# Reading a nanobody interface with FixJ

The target was the response regulator FixJ from *Posidoniimonas corsicana*.

Target sequence, possibly a single domain of the protein: MPEFSKREIALLDILVGGASSRVAAAKMGLALRTIELHRRKVMDKLGAATPVQLGFKYAAWKRRNQPGPRVIPGDGAGDGGAPKRL

Starting nanobody (VHH), numbered sequentially along the chain: EVQLVESGGGLVQPGGSLRLSCAASGFTFSRYTMAWFRQAPGKEREFVAESYPGGDLNYGASVVGRFTMSRDDSKNTVYLQMNSLRAEDTAVYYCAAYSDRPDDDDSVYWGQGTLVTVSS

The two are predicted to dock like this:
Amino acid sequence: MPEFSKREIALLDILVGGASSRVAAAKMGLALRTIELHRRKVMDKLGAATPVQLGFKYAAWKRRNQPGPRVIPGDGAGDGGAPKRL
Amino acid sequence: EVQLVESGGGLVQPGGSLRLSCAASGFTFSRYTMAWFRQAPGKEREFVAESYPGGDLNYGASVVGRFTMSRDDSKNTVYLQMNSLRAEDTAVYYCAAYSDRPDDDDSVYWGQGTLVTVSS
């Protein structure tokens, strides 16, 4: 399962919002060619060939790699939201 | 002056193994992410592997489980062990270096590449 730096997470958040590489470069204050390299890297890390696949795979990655939401004890806990490995 | 020099490319049969090396100089090696990328004819450059400062590893989905990257900070060198090679792994393999630190320049440094051919 891949890891992402803070810069890569910031980039992923911008890209899955539908931004172009040019818009992402402007928002992050980085050169366009640097953004294009990191975009290709994060897509290849997730095995995504398209922006739609990127959004889907990034969302799945976030569920696996975030600390689970704080679980509040209660009756009948349908607590299926806890993060699971792979 | 940043220099990255790859070596170890060659011709290998499917199912075979090959080990690439990249010797680096001109920057503080232990503070940089070291990476391997590859480019097959007519295709975009593809991410293969990276090693963060401190040694954590990431792989491209197409090579995970078959390729193993390592780094030796004492020799300023990274390696890529490629096992279970397939025809689809045929490419020029590039060593790269970059930093995610805000204080460092945002350039990506590249080596000249080494050709790996996987063919019957």

Every structure and every effect on binding described here came from computation, not from experiment.

## CDR3 and the target helix around His38

The first design put valine in place of the nanobody's Tyr98, and its predicted binding was far weaker than that of the parent sequence, meaning the best design so far. Tyr98, in CDR3, had rested against the target's His38 and Lys41 and hydrogen-bonded to that lysine. With valine, no reliable placement on the target emerged. A short, branched side chain probably could replace neither the ring's reach nor its hydroxyl, and Tyr98 was kept.

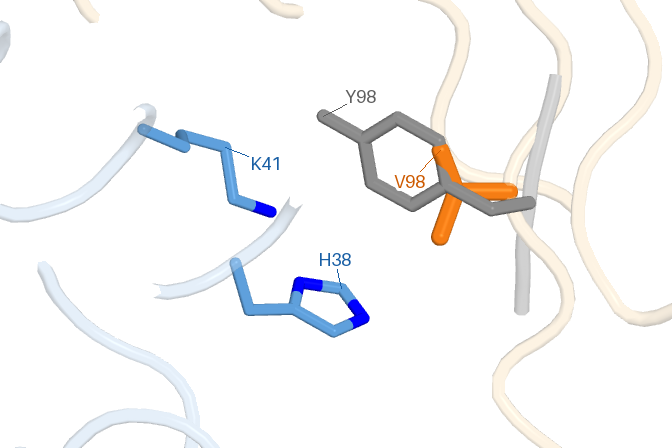
Valine in place of Tyr98, overlaid on the parent's pose, with the old side chain gray, the new one orange and the target's His38 and Lys41 blue. Each close-up shows one of several predicted models, with close polar atoms joined by dashes; a bond that most other predictions lack is treated as absent in the text.

With tyrosine in place of Val108, also in CDR3, modelled binding came out stronger than for the parent sequence. Valine had reached only the target's Leu37, whereas tyrosine lay against both Leu37 and His38 and hydrogen-bonded to the histidine. Covering more of this helix apparently outweighed small losses elsewhere, including the contact between the binder's Phe37 and the target's Leu37. Tyr108 was carried forward.

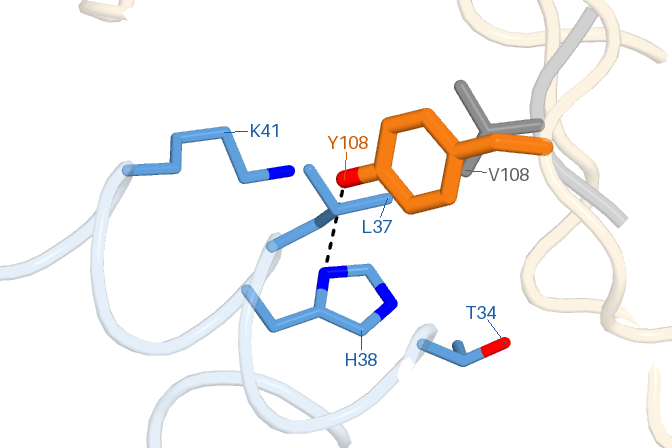
Tyrosine in place of Val108, with the target's Thr34, Leu37, His38 and Lys41.

Valine in place of Asp106 made predicted binding weaker. This CDR3 aspartate had touched the target's Leu30 and formed hydrogen bonds to the backbone of Ala31 and, through its own backbone, to Thr34. Valine made neither bond and leaned on the target's Arg7 and Thr34 instead. A purely hydrophobic group may have been a poor match for those polar neighbours, and the mutation was dropped.

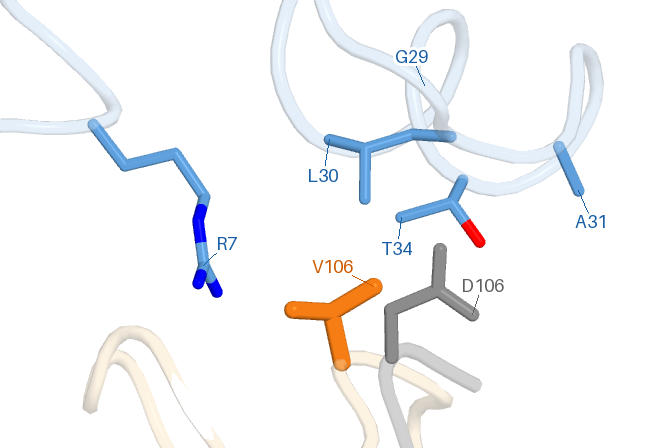
Valine in place of Asp106, with the target's Arg7, Gly29, Leu30, Ala31 and Thr34.

The next design carried histidine in place of Tyr108, and its computed binding was on par with that of the parent sequence. Histidine kept the contact with the target's Leu37 but traded His38 for Arg33. Elsewhere, the binder's Phe37 regained its contact, while the binder's Asp100 lost a salt bridge to the target's Arg7. The tie suggested that another flat ring could serve here without a hydrogen bond to His38. Tyr108 stayed.

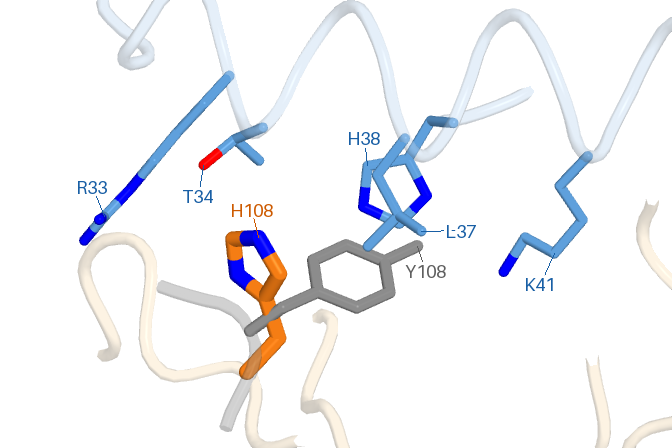
Histidine in place of Tyr108, with the target's Arg33, Thr34, Leu37, His38 and Lys41.

## CDR2, CDR3 and the target's N-terminal segment

With lysine in place of Tyr52, serine in place of Asp103 and valine in place of Tyr108, predicted binding came out far weaker, and the parent sequence was retained. The complex could not be modelled with confidence. In CDR2, Tyr52 had hydrogen-bonded to the target's Glu8 and Lys45 and to the backbone of Glu3 and Ser5, while Asp103 in CDR3 had no lasting contact. Removing both tyrosines plausibly did the damage, but no single mutation could be blamed.

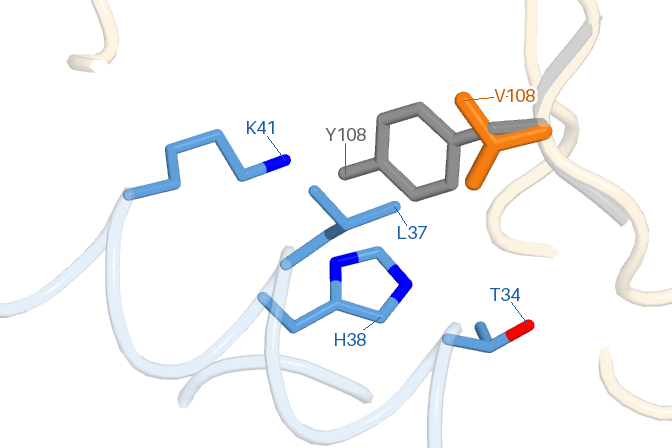
Valine in place of Tyr108, overlaid on the parent's pose beside the target's Thr34, Leu37, His38 and Lys41.

Leucine in place of Tyr98 made modelled binding far weaker and was discarded. Tyrosine had lain against the target's His38 and hydrogen-bonded to Lys41, whereas the leucine design found no dependable binding arrangement. Leucine is larger than the valine tried earlier, so extra hydrophobic bulk did not appear to be enough. The position seemed to call for a flat ring, a polar tip or both.

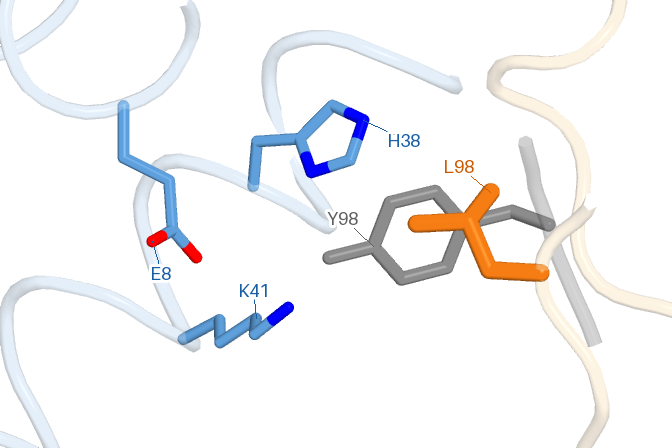
Leucine in place of Tyr98, with the target's Glu8, His38 and Lys41.

Another design combined isoleucine in place of Asp100, glutamate in place of Ser107 and asparagine in place of Tyr108, and its predicted binding was far weaker than that of the parent sequence. Asp100 had paired with the target's Arg7 and hydrogen-bonded to Ser5, while Ser107 had only grazed the target's Thr34. The design gave up a salt bridge and an aromatic ring together, but its placement was too uncertain to show which mattered. None of these CDR3 mutations was kept.

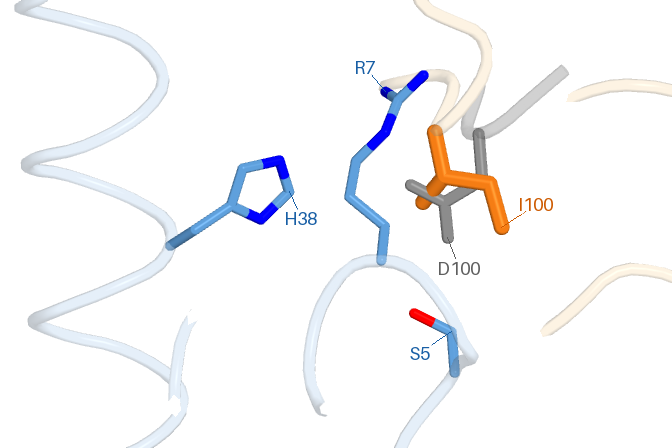
Isoleucine in place of Asp100, overlaid on the parent's pose beside the target's Ser5, Arg7 and His38.

With glycine in place of Asp103, computed binding came out stronger than for the parent sequence. Neither residue made a persistent contact with the target, so the contacts did not explain the gain. Glycine allows backbone angles that other residues disfavor and might have eased the shape of CDR3, though that remained conjecture. Gly103 joined Tyr108 in the parent sequence.

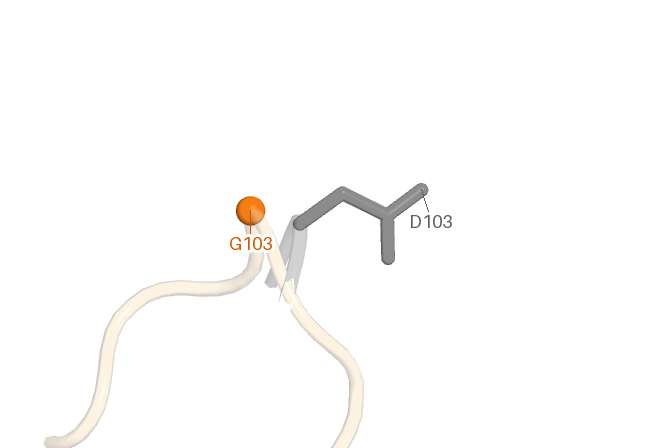
Glycine in place of Asp103, with no target residue near enough to be drawn.

Glycine in place of Asp56 made essentially no difference to predicted binding. This CDR2 aspartate had sat near the target's Glu3, bringing two negative charges together, and glycine merely brushed that residue. Removing the likely repulsion was evidently insufficient, perhaps because glycine offered no interaction in return. The parent sequence kept Asp56.

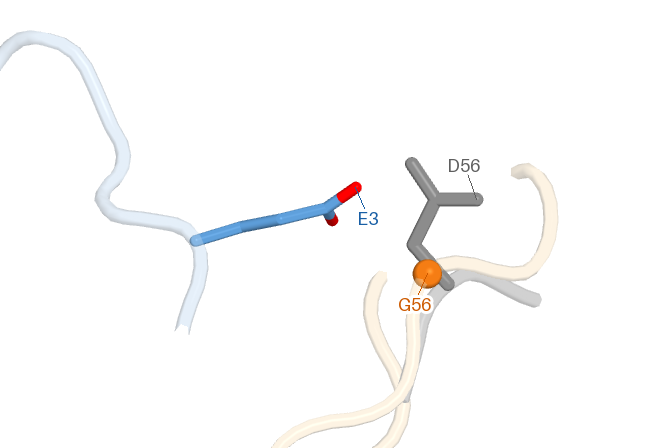
Glycine in place of Asp56, with the target's Glu3.

## Around the target's Lys41 and Lys45

The next design had glutamate in place of Tyr98, and its modelled binding was weaker than that of the parent sequence. Glutamate lost tyrosine's contacts with the target's His38 and Lys41 and only skimmed Arg7, forming no salt bridge to the lysine. The binder's Asp105 and Ser107 gained hydrogen bonds to the target's Thr34 and His38, respectively, which may have softened the loss relative to valine and leucine. Tyr98 again stayed.

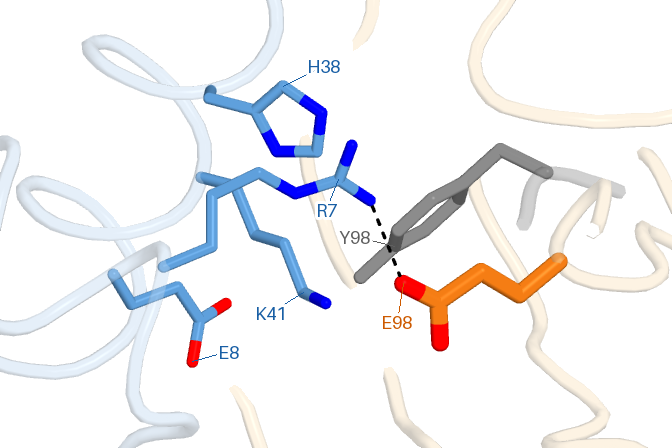
Glutamate in place of Tyr98, with the target's Arg7, Glu8, His38 and Lys41.

Lysine in place of Tyr108 made predicted binding far weaker and was not adopted. The tyrosine had covered the target's Leu37 and His38, and with lysine no trustworthy complex was obtained. A flexible, positively charged chain was probably ill suited to a partly hydrophobic patch flanked by the target's own Arg33 and Lys41.

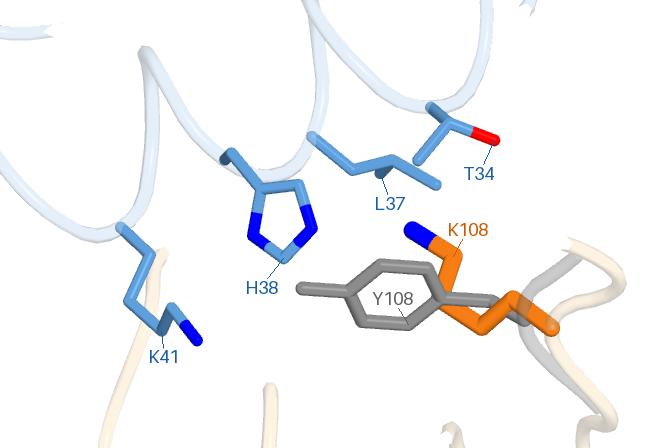
Lysine in place of Tyr108, overlaid on the parent's pose beside the target's Thr34, Leu37, His38 and Lys41.

With lysine in place of Glu50, threonine in place of Asp106 and glutamate in place of Tyr108, computed binding came out far weaker, leaving the parent sequence unchanged. Glu50 in CDR2 had formed salt bridges with the target's Lys41 and Lys45, so reversing its charge could have turned attraction into repulsion. However, the design also replaced a hydrogen-bonding aspartate and put a charge where a ring had been. It had no well-defined pose, and these effects could not be separated.

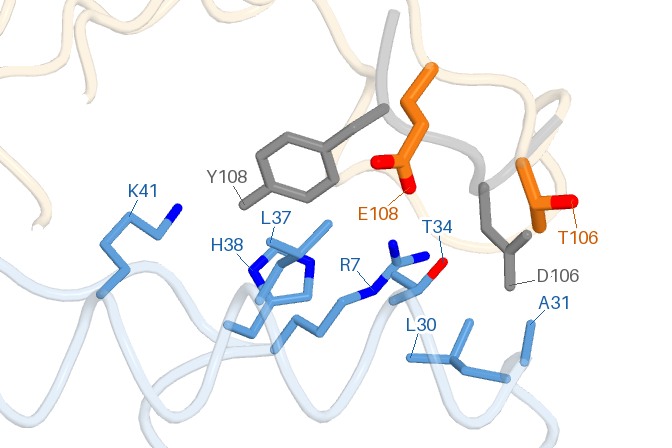
Glutamate in place of Tyr108 and threonine in place of Asp106, overlaid on the parent's pose beside the target's Arg7, Leu30, Ala31, Thr34, Leu37, His38 and Lys41.

## CDR2 beside the target's Glu3

The following design put lysine in place of Tyr59, and its predicted binding was far weaker than that of the parent sequence. Tyr59 had made only glancing contact with the target's Lys45, and the new lysine had no consistent partner. The neighbouring binder residue Asn58, however, stopped touching the target's Glu3 and lost its hydrogen bond to that residue's backbone. Tyr59, which was retained, may therefore have helped hold CDR2 in position.

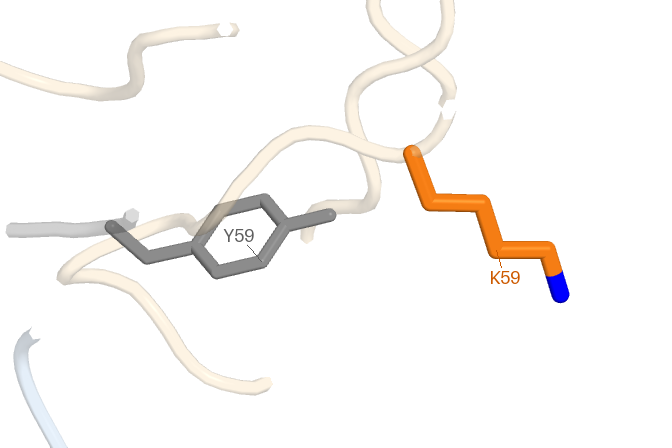
Lysine in place of Tyr59, with the parent binder overlaid on the new pose and no target residue near enough to be drawn.

With serine in place of Asp56, modelled binding came out stronger than for the parent sequence. Serine hydrogen-bonded to the target's Glu3, where aspartate had presented a like charge, although the binder's Glu50 lost some packing against the target's Lys45. Because glycine had also removed the charge without benefit, the new hydrogen bond was a likely source of the gain. Ser56 was carried forward.

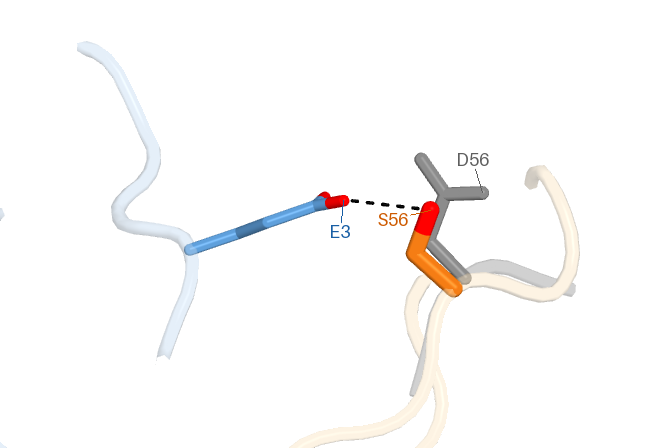
Serine in place of Asp56, with the target's Glu3.

## CDR3 between the target's Arg7 and Thr34

Together, glutamate in place of Asp100, serine in place of Asp106 and phenylalanine in place of Tyr108 made predicted binding stronger, and all three entered the parent sequence. Glu100 still hydrogen-bonded to the target's Ser5 and lay against Arg7, but lost the salt bridge and approached the negatively charged Glu8. Ser106 gave up aspartate's hydrogen bonds and only brushed the target. Phe108 covered the target's Leu37 and His38 without tyrosine's hydrogen bond, while the binder's Tyr98 regained packing against the target's Lys41. These changes, mostly losses, did not readily explain the improvement, and no one mutation could be credited.

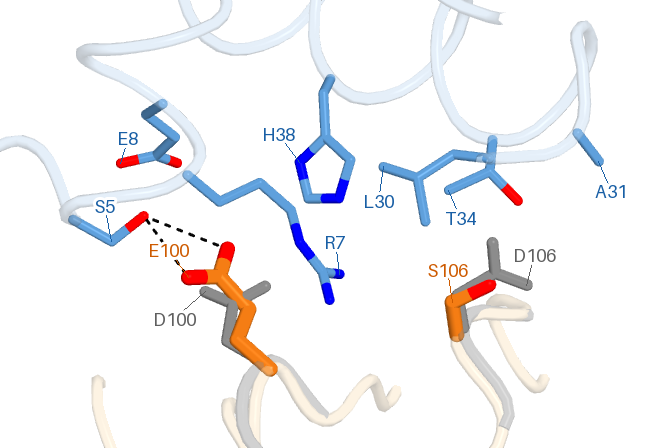
Glutamate in place of Asp100 and serine in place of Asp106, with the target's Ser5, Arg7, Glu8, Leu30, Ala31, Thr34 and His38.

A design with aspartate in place of Ser107 had computed binding on par with that of the parent sequence. Both side chains made only faint contact with the target's Thr34, suggesting that the added charge had little to interact with. Ser107 was kept.

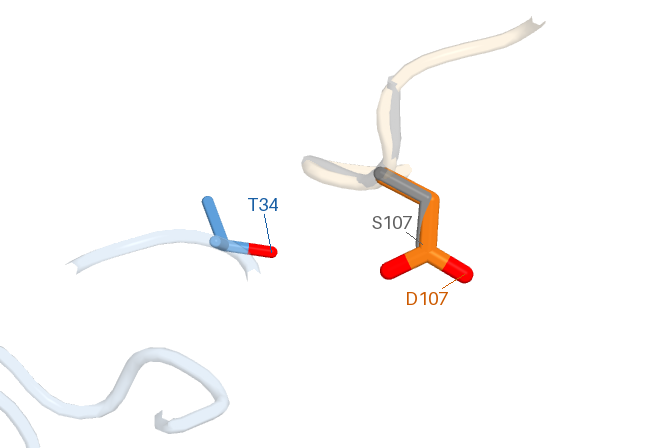
Aspartate in place of Ser107, with the target's Thr34.

## The whole interface

The best design overall carried Ser56, Glu100, Gly103, Ser106 and Phe108. Its interface was modelled with confidence, and its predicted binding was far stronger than that of the starting nanobody.

Final sequence: EVQLVESGGGLVQPGGSLRLSCAASGFTFSRYTMAWFRQAPGKEREFVAESYPGGSLNYGASVVGRFTMSRDDSKNTVYLQMNSLRAEDTAVYYCAAYSERPGDDSSFYWGQGTLVTVSS

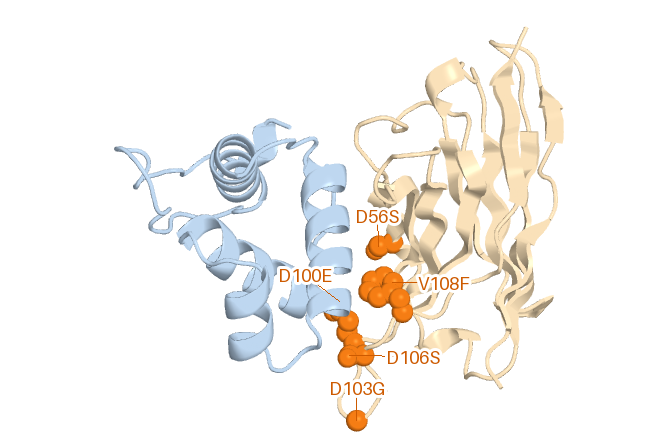
The final complex, with the target pale blue, the binder pale orange and the side chains that differ from the start as orange spheres.

Against the target helix bearing Leu37, His38 and Lys41, the predictions favored aromatic side chains in CDR3. Tyrosine outperformed every replacement tried at binder position 98. At 108, tyrosine and histidine did about equally well, and phenylalanine served within the best combination. That combination also had glutamate at 100 and a small polar residue at 106, while glycine at 103 helped without any steady contact.

In CDR2, the predictions favored a small, neutral hydrogen-bond donor at 56, facing the target's Glu3. The best model also retained the binder's acidic Glu50 against the target's Lys41 and Lys45, and the hydrogen bonds from its Tyr52 and Asn58 to the target's N-terminal backbone. Framework residues contributed too, although none was mutated: Phe47 and Trp110 supplied aromatic packing, Ala61 a backbone hydrogen bond, and Glu44 a salt bridge to the target's Arg40.

The predictions disfavored aliphatic or acidic replacements at binder position 98, valine at 106, and lysine at 59 or 108. Lysine at 50 or 52 also looked best avoided, although each was tried only alongside other mutations.